Client: This site on the cell division protein ZapA mixes greasy and charged side chains along helices. How can an antibody Fv cover the former while satisfying the latter?

Target: MSNTSLGAELQQLSYSLEILIIKEPDIDRKEQLREKLQKVLNIIRELVDANVLAATQEYTKARESVEQVNAKILVAIQDLAKVAETINNVSKALDILEKLLKAAKP

Starting Fv: VH: EVQLVESGGGLVQPGGSLRLSCAASGFTLSSYFIHWVRQAPGKGLEWVASILPLVDSTSYADSVKGRFTISADTSKNTAYLQMNSLRAEDTAVYYCARKALYGLPPGLGSGLDYWGQGTLVTVSS VL: DIQMTQSPSSLSASVGDRVTITCRASQSILDFLAWYQQKPGKAPKLLIYSADRLESGVPSRFSGSRSGTDFTLTISSLQPEDFATYYCQQSYDSKYTFGQGTKVEIK

Computed backbone of the complex, before any changes:
Amino acid sequence: MSNTSLGAELQQLSYSLEILIIKEPDIDRKEQLREKLQKVLNIIRELVDANVLAATQEYTKARESVEQVNAKILVAIQDLAKVAETINNVSKALDILEKLLKAAKP
Amino acid sequence: EVQLVESGGGLVQPGGSLRLSCAASGFTLSSYFIHWVRQAPGKGLEWVASILPLVDSTSYADSVKGRFTISADTSKNTAYLQMNSLRAEDTAVYYCARKALYGLPPGLGSGLDYWGQGTLVTVSS
Amino acid sequence: DIQMTQSPSSLSASVGDRVTITCRASQSILDFLAWYQQKPGKAPKLLIYSADRLESGVPSRFSGSRSGTDFTLTISSLQPEDFATYYCQQSYDSKYTFGQGTKVEIK
């Protein structure tokens, strides 16, 4: 298992989402992917502001969730039939990230 | 130092052709969008075309689709805009500009962060 | 295509004034909006990306904000070097579009 940081995983997710948006021909799925990308970018900003601690259970759960999504989105880049499933997986990871942000606020 | 240099502008008759070049230095072109943006004399900015060589993705403004072709030669770190069937309304300064993909170092993505100085294309009889 | 409508088309202001320029998108573009400054005879310069993020090296008197499809560029205290034309630009769609520009003149 990689010991990559949550920040590194989120940067990879942003990159992969943009590639997927470029490749996705369906307008509705493109719009959904853009919404997810915006949320990811906003979460990166909020995590920097919140000074999130890496040693928490919430941090570890979020990092692992994003890591799993990053692996799946690479498959969707090669097989666009997987995009709808990938959007759902990104949404689940975003829910976990929002819980992390709530736990990090004093 | 990131730098973009346009060349190939000039005077051309309507119906003629020109090829513009955008030579990039300080970064590897293949992983960045290159955009062409033009500005007619006394007018605002108009986006023309983009390419992302990494995934062979191109996009064109409706006003130039079918007449202009954007391409890249990654071995020369240079992008090109082939302009055919030129019209008077294509008269403008043509800029090339760079956009990073989101998540690429050093940042989280940005707008058109580096621009060339532009090259003038005049379409006149 | 996504249309970007800027207002005003021009304005005159004094050094030290607070200046506000607005840009309206014809549809939702989320936060995928940038602001550029262009001085006569020069290429545009990126000021703001992602609606409200300040580009490195840009003075803090510049700020951006979003309310729905309305975007605002604010210069909190206008300086003589801020004489320029300002453009908004959406990157939501692969076909980018610019607003028509706002010329800021110093009285």

Consultant: Each substitution tests that balance against the reference, the best design so far. All structures and binding effects here are model predictions, not experimental findings. Numbering is sequential along each chain; binder residues are marked heavy or light, and the rest are the target's.

Client: What about heavy Ser57 to Thr with heavy Tyr102 to Leu? The serine grazes Ile22. The tyrosine packs against Ser14, Glu18, Leu37 and Leu41, with backbone hydrogen bonds to Tyr15 and Glu18.

Consultant: Predicted binding is much weaker, and no reliable pose emerges. Leucine probably cannot fill the ring's space, though either substitution could contribute.

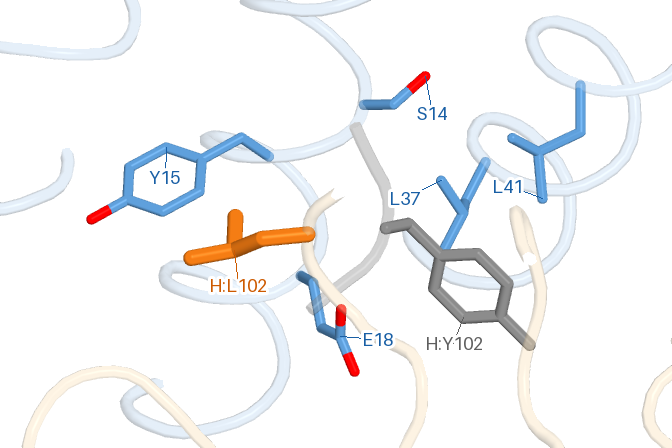
Heavy Tyr102 to Leu near Ser14, Tyr15, Glu18, Leu37 and Leu41, with the old side chain gray, the new orange and the target blue. Here and below, any dashes link polar atoms that lie close in one sampled model; the description keeps to bonds found in a majority of the models.

Client: And heavy Val55 to Ile? The valine rests against Ile19.

Consultant: It is predicted to boost binding and becomes the reference. Isoleucine packs against Ile22 instead, its extra carbon plausibly reaching further along this greasy patch.

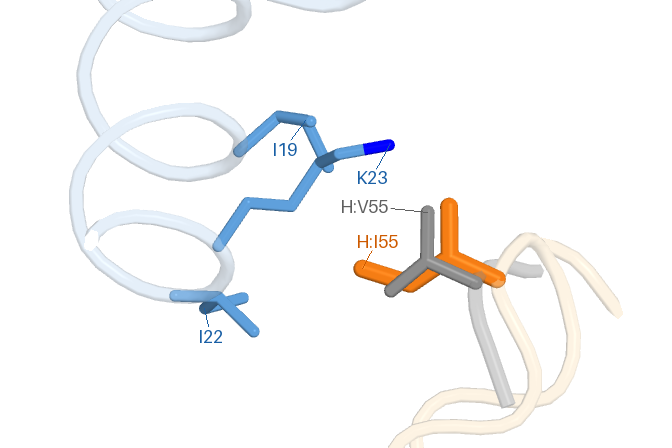
Heavy Val55 to Ile beside Ile19 and Ile22.

Client: Take heavy Gly103 to Leu with light Phe32 to Gly. The glycine skims Gln11 and Ser14; the phenylalanine covers Leu37.

Consultant: Computed binding goes down sharply, leaving no dependable pose. Added bulk may crowd one spot while the missing ring exposes another.

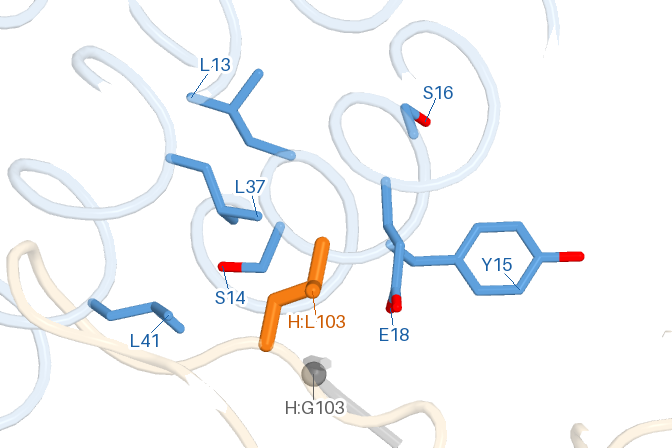
Heavy Gly103 to Leu near Ser14, Tyr15 and Glu18.

Client: What about heavy Leu101 to Val? The leucine touches Tyr15, Glu18 and Ile19.

Consultant: Predicted binding is weaker. Valine keeps only Tyr15, apparently giving up reach without gaining anything in exchange.

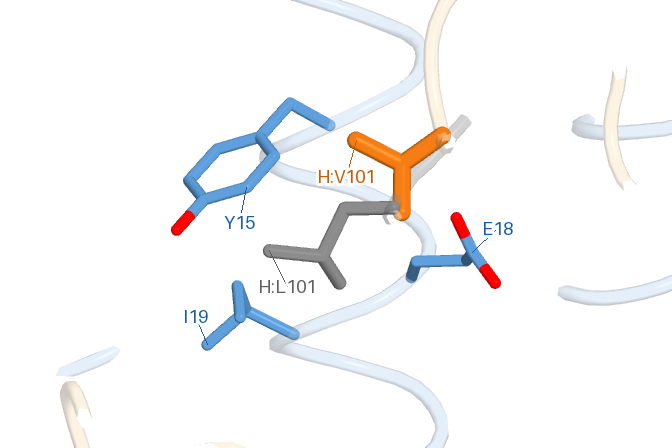
Heavy Leu101 to Val beside Tyr15, Glu18 and Ile19.

Client: Suppose light Phe32 to Thr replaces the ring lying against Leu37.

Consultant: That is predicted to diminish binding greatly, with no convincing pose. As a lone substitution, it suggests that a small polar residue cannot supply the hydrophobic cover needed here.

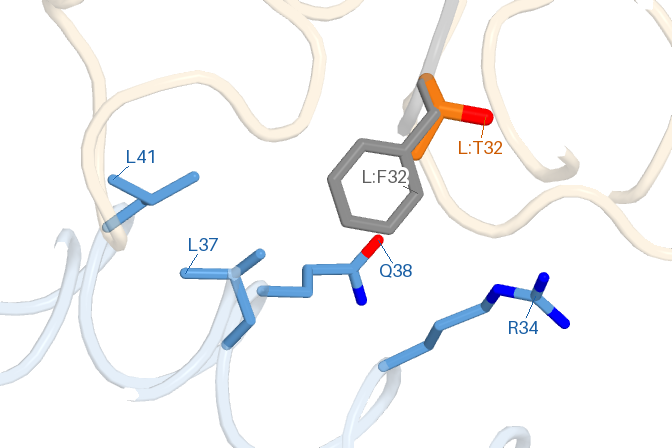
Light Phe32 to Thr near Arg34, Leu37, Gln38 and Leu41.

Client: How about heavy Ile55 to Asn with heavy Ser57 to Pro? Both meet Ile22, the serine only faintly.

Consultant: Computed binding goes far down. The pose shifts, asparagine lands on Ile19, and heavy Leu101 loses Glu18 and Ile19. New hydrogen bonds form elsewhere, but an amide probably suits this greasy patch poorly, and proline may distort the loop.

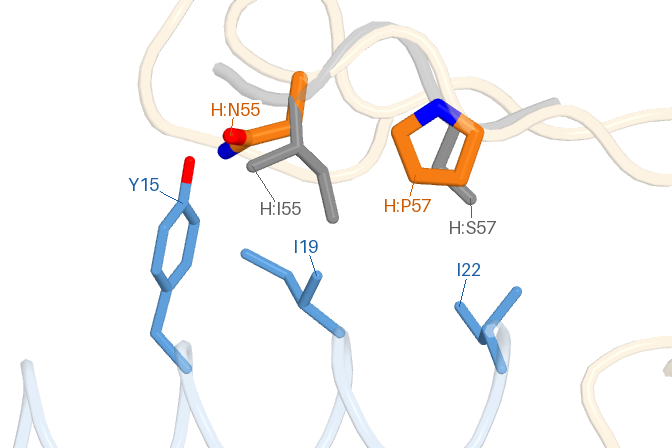
Heavy Ile55 to Asn and heavy Ser57 to Pro near Tyr15, Ile19 and Ile22.

Client: And heavy Leu104 to Glu, where leucine packs against Tyr15?

Consultant: Predicted binding is essentially unchanged, so leucine stays. Glutamate keeps the packing and adds a hydrogen bond to Tyr15, perhaps offset by the cost of drawing its charge out of water.

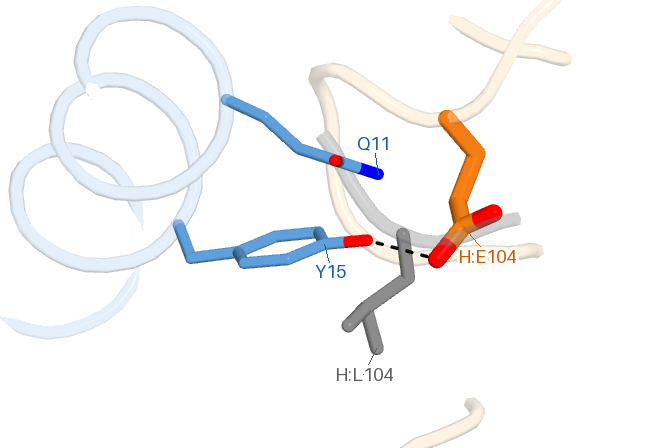
Heavy Leu104 to Glu beside Gln11 and Tyr15.

Client: Consider heavy Leu101 to Arg with heavy Gly103 to Arg. The leucine spans Tyr15, Glu18 and Ile19, while the glycine brushes Gln11 and Ser14.

Consultant: The pair is predicted to diminish binding severely, and the pose becomes uncertain. Despite the acidic Glu18 nearby, two long, charged side chains may not fit.

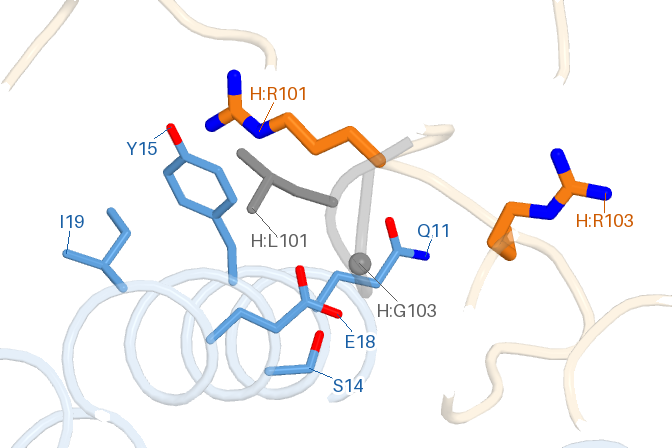
Heavy Leu101 to Arg and heavy Gly103 to Arg near Ser14, Tyr15, Glu18 and Ile19.

Client: What does heavy Leu54 to Ser do? In this reference, the leucine only grazes Tyr15 and Ile19.

Consultant: Computed binding goes down. Serine hydrogen-bonds to Tyr15, but heavy Tyr102 loses its backbone bonds to Tyr15 and Glu18. The leucine may help seat the neighboring loop.

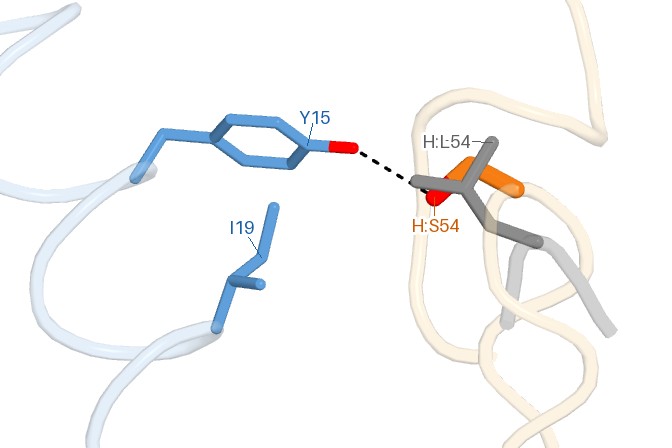
Heavy Leu54 to Ser beside Tyr15 and Ile19.

Client: Take heavy Leu108 to Phe with light Leu30 to Asn. The first leucine contacts Ile44, the second Arg34, Glu35 and Gln38.

Consultant: Predicted binding is far weaker, without a trustworthy pose. The ring may be too bulky, or asparagine may cover the carbon stems of those polar residues poorly.

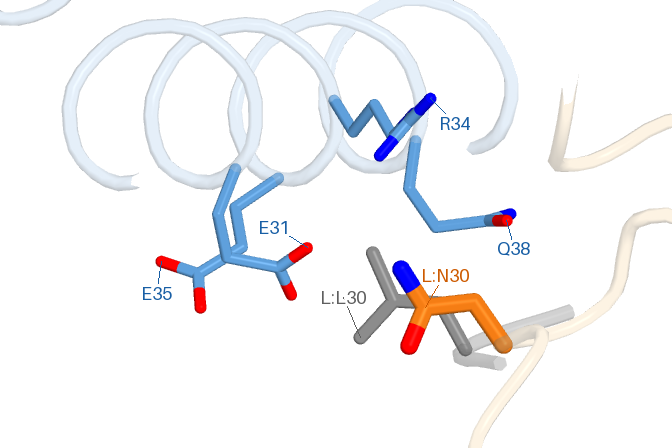
Light Leu30 to Asn near Arg34, Glu35 and Gln38.

Client: And heavy Ala100 to Gly with light Asp31 to Tyr? The alanine skims Glu18; the aspartate packs against Gln38 and hydrogen-bonds to it through the backbone.

Consultant: Together they are predicted to diminish binding. Tyrosine preserves both Gln38 interactions, but glycine makes no lasting contact. Heavy Leu101 trades Glu18 and Ile19 for Gln11, and heavy Ile55 loses Ile22. Glycine may loosen the loop, though its effect is not isolated.

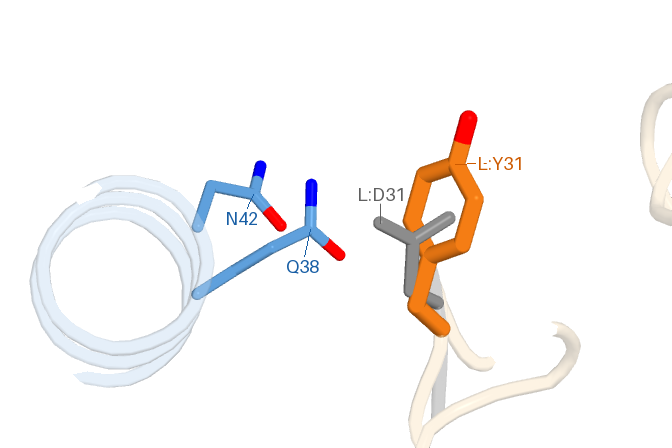
Light Asp31 to Tyr beside Gln38 and Asn42.

Client: What about heavy Ala100 to Asp with heavy Tyr102 to Leu? The alanine brushes Glu18, while the tyrosine's ring meets Glu18, Leu37 and Leu41.

Consultant: Computed binding goes down steeply, and no reliable pose is found. Aspartate may repel Glu18, and the tyrosine ring is again missing.

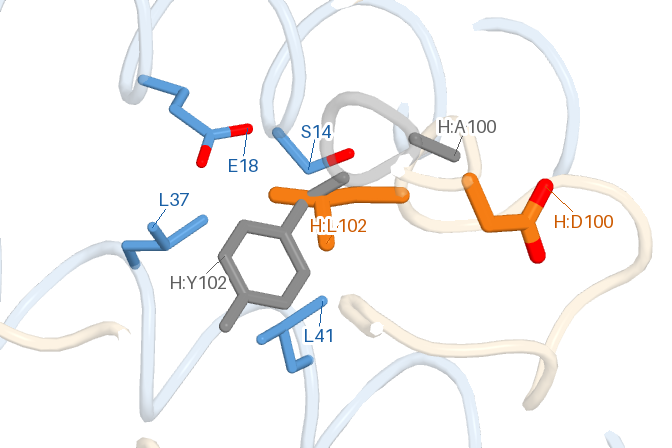
Heavy Ala100 to Asp and heavy Tyr102 to Leu near Glu18, Leu37 and Leu41.

Client: Consider heavy Leu101 to Val with heavy Leu108 to Ser. The former touches Tyr15, Glu18 and Ile19, the latter Ile44.

Consultant: Predicted binding is weaker. Valine merely brushes Gln11 and serine Leu41, while heavy Tyr102 loses its backbone bonds and heavy Ile55 leaves Ile22. Valine was already unfavorable alone, so serine's share is unclear.

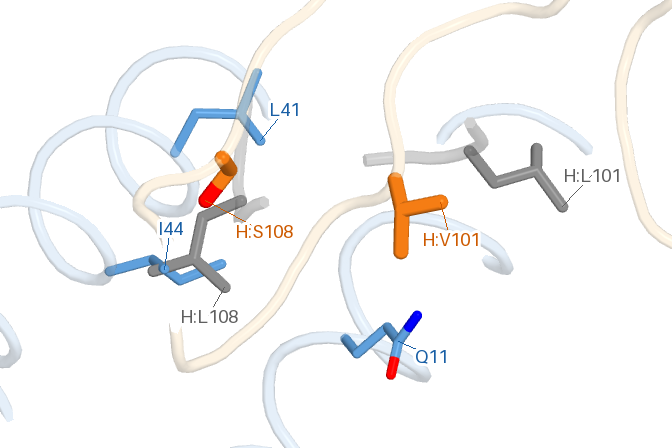
Heavy Leu101 to Val and heavy Leu108 to Ser near Gln11, Leu41 and Ile44.

Client: How about heavy Leu104 to Gln with light Arg53 to Tyr? The leucine lies against Tyr15, and the arginine against the like-charged Arg45.

Consultant: Computed binding goes up, and both substitutions enter the reference. Glutamine retains the Tyr15 packing. Tyrosine packs against Arg45 and hydrogen-bonds to it and to the Leu41 backbone. Relieving repulsion could help, but the pairing leaves the credit open.

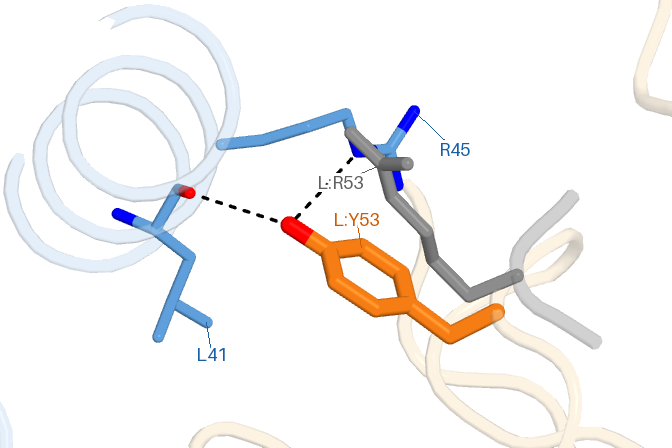
Light Arg53 to Tyr beside Leu41 and Arg45.

Client: And heavy Leu101 to Pro with light Tyr53 to Arg? That replaces the leucine on Tyr15, Glu18 and Ile19, and the tyrosine bonded to Leu41 and Arg45.

Consultant: Predicted binding is stronger, making this the reference. Proline packs only against Tyr15, but heavy Ser31 gains packing and a backbone hydrogen bond there, and heavy Phe33 meets Glu18. Meanwhile heavy Gln104 leaves Tyr15, the like charges return, and light Asp52 loses its salt bridge to Arg45. Unlike valine, proline locks the backbone and may settle the loop favorably, though the substitutions are not separated.

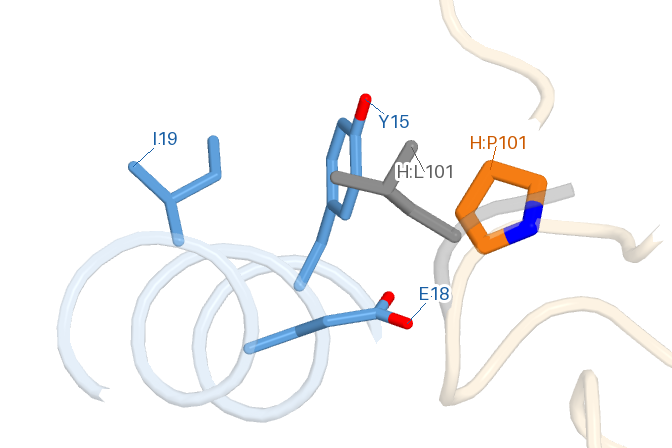
Heavy Leu101 to Pro beside Tyr15, Glu18 and Ile19.

Client: Take heavy Gly109 to Ser with heavy Ser110 to Pro. The glycine has no lasting contact, and the serine grazes Leu41 and Arg45.

Consultant: Computed binding holds about level, and the reference stands. Neither new residue steadily touches the target. Gains elsewhere, including light Asp52's restored salt bridge, may balance lost packing on Ser14, Tyr15 and Ile22.

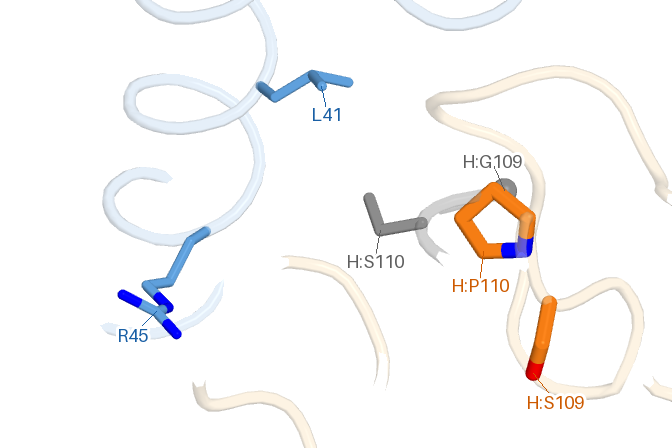
Heavy Gly109 to Ser and heavy Ser110 to Pro near Leu41 and Arg45.

Client: What about heavy Gln104 to Leu? The glutamine now just skims Gln11.

Consultant: It is predicted to diminish binding. Leucine finds no stable contact, and heavy Ser31 and heavy Leu54 both lose Tyr15. Glutamine may suit a water-exposed position and support the loop indirectly; its own contacts explain little.

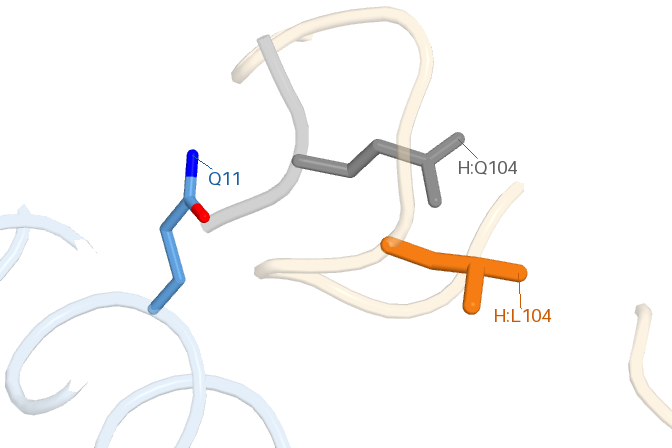
Heavy Gln104 to Leu near Gln11.

Client: Which design is best overall?

Consultant: The one carrying heavy Val55 to Ile, heavy Leu101 to Pro and heavy Leu104 to Gln, with the light chain back as it began. Its modelled interface is confident, and predicted binding is much stronger than at the start.

Final Fv: VH: EVQLVESGGGLVQPGGSLRLSCAASGFTLSSYFIHWVRQAPGKGLEWVASILPLIDSTSYADSVKGRFTISADTSKNTAYLQMNSLRAEDTAVYYCARKAPYGQPPGLGSGLDYWGQGTLVTVSS VL: DIQMTQSPSSLSASVGDRVTITCRASQSILDFLAWYQQKPGKAPKLLIYSADRLESGVPSRFSGSRSGTDFTLTISSLQPEDFATYYCQQSYDSKYTFGQGTKVEIK

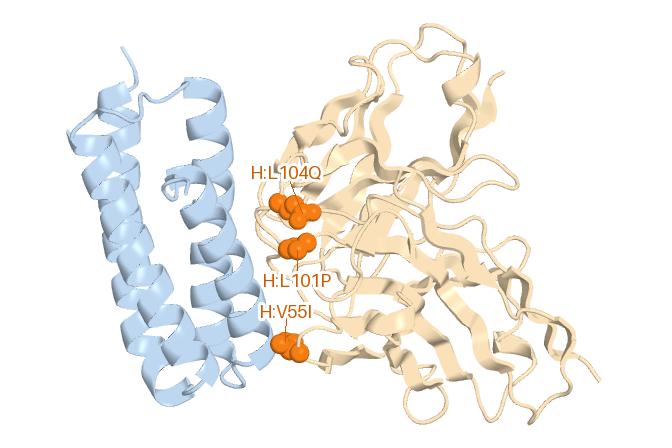
The final complex, with the target pale blue, the binder pale orange and side chains differing from the start as orange spheres.

Client: So what does this target want?

Consultant: The predictions favor aromatic rings at heavy Tyr102 and light Phe32 over the Leu37 region, with the clearest evidence for the phenylalanine. They favor aliphatic side chains at heavy Leu54 against Tyr15 and heavy Ile55 against Ile22. Heavy Leu108 on Ile44 and light Leu30 on Arg34, Glu35 and Gln38 also look worth keeping, though neither is changed alone. In the central loop, rigid heavy Pro101 with neutral, polar heavy Gln104 fares best.

Around that packing, the best model pairs heavy Lys99 with Glu18 and light Asp93 with Arg34, and hydrogen-bonds light Ser50 to Arg45. The predictions argue against removing the rings, making the greasy contacts polar, or putting valine at heavy 101. Paired substitutions also caution against bulk at heavy 103 and an acid at heavy 100. An extra hydrogen bond alone does not ensure stronger predicted binding.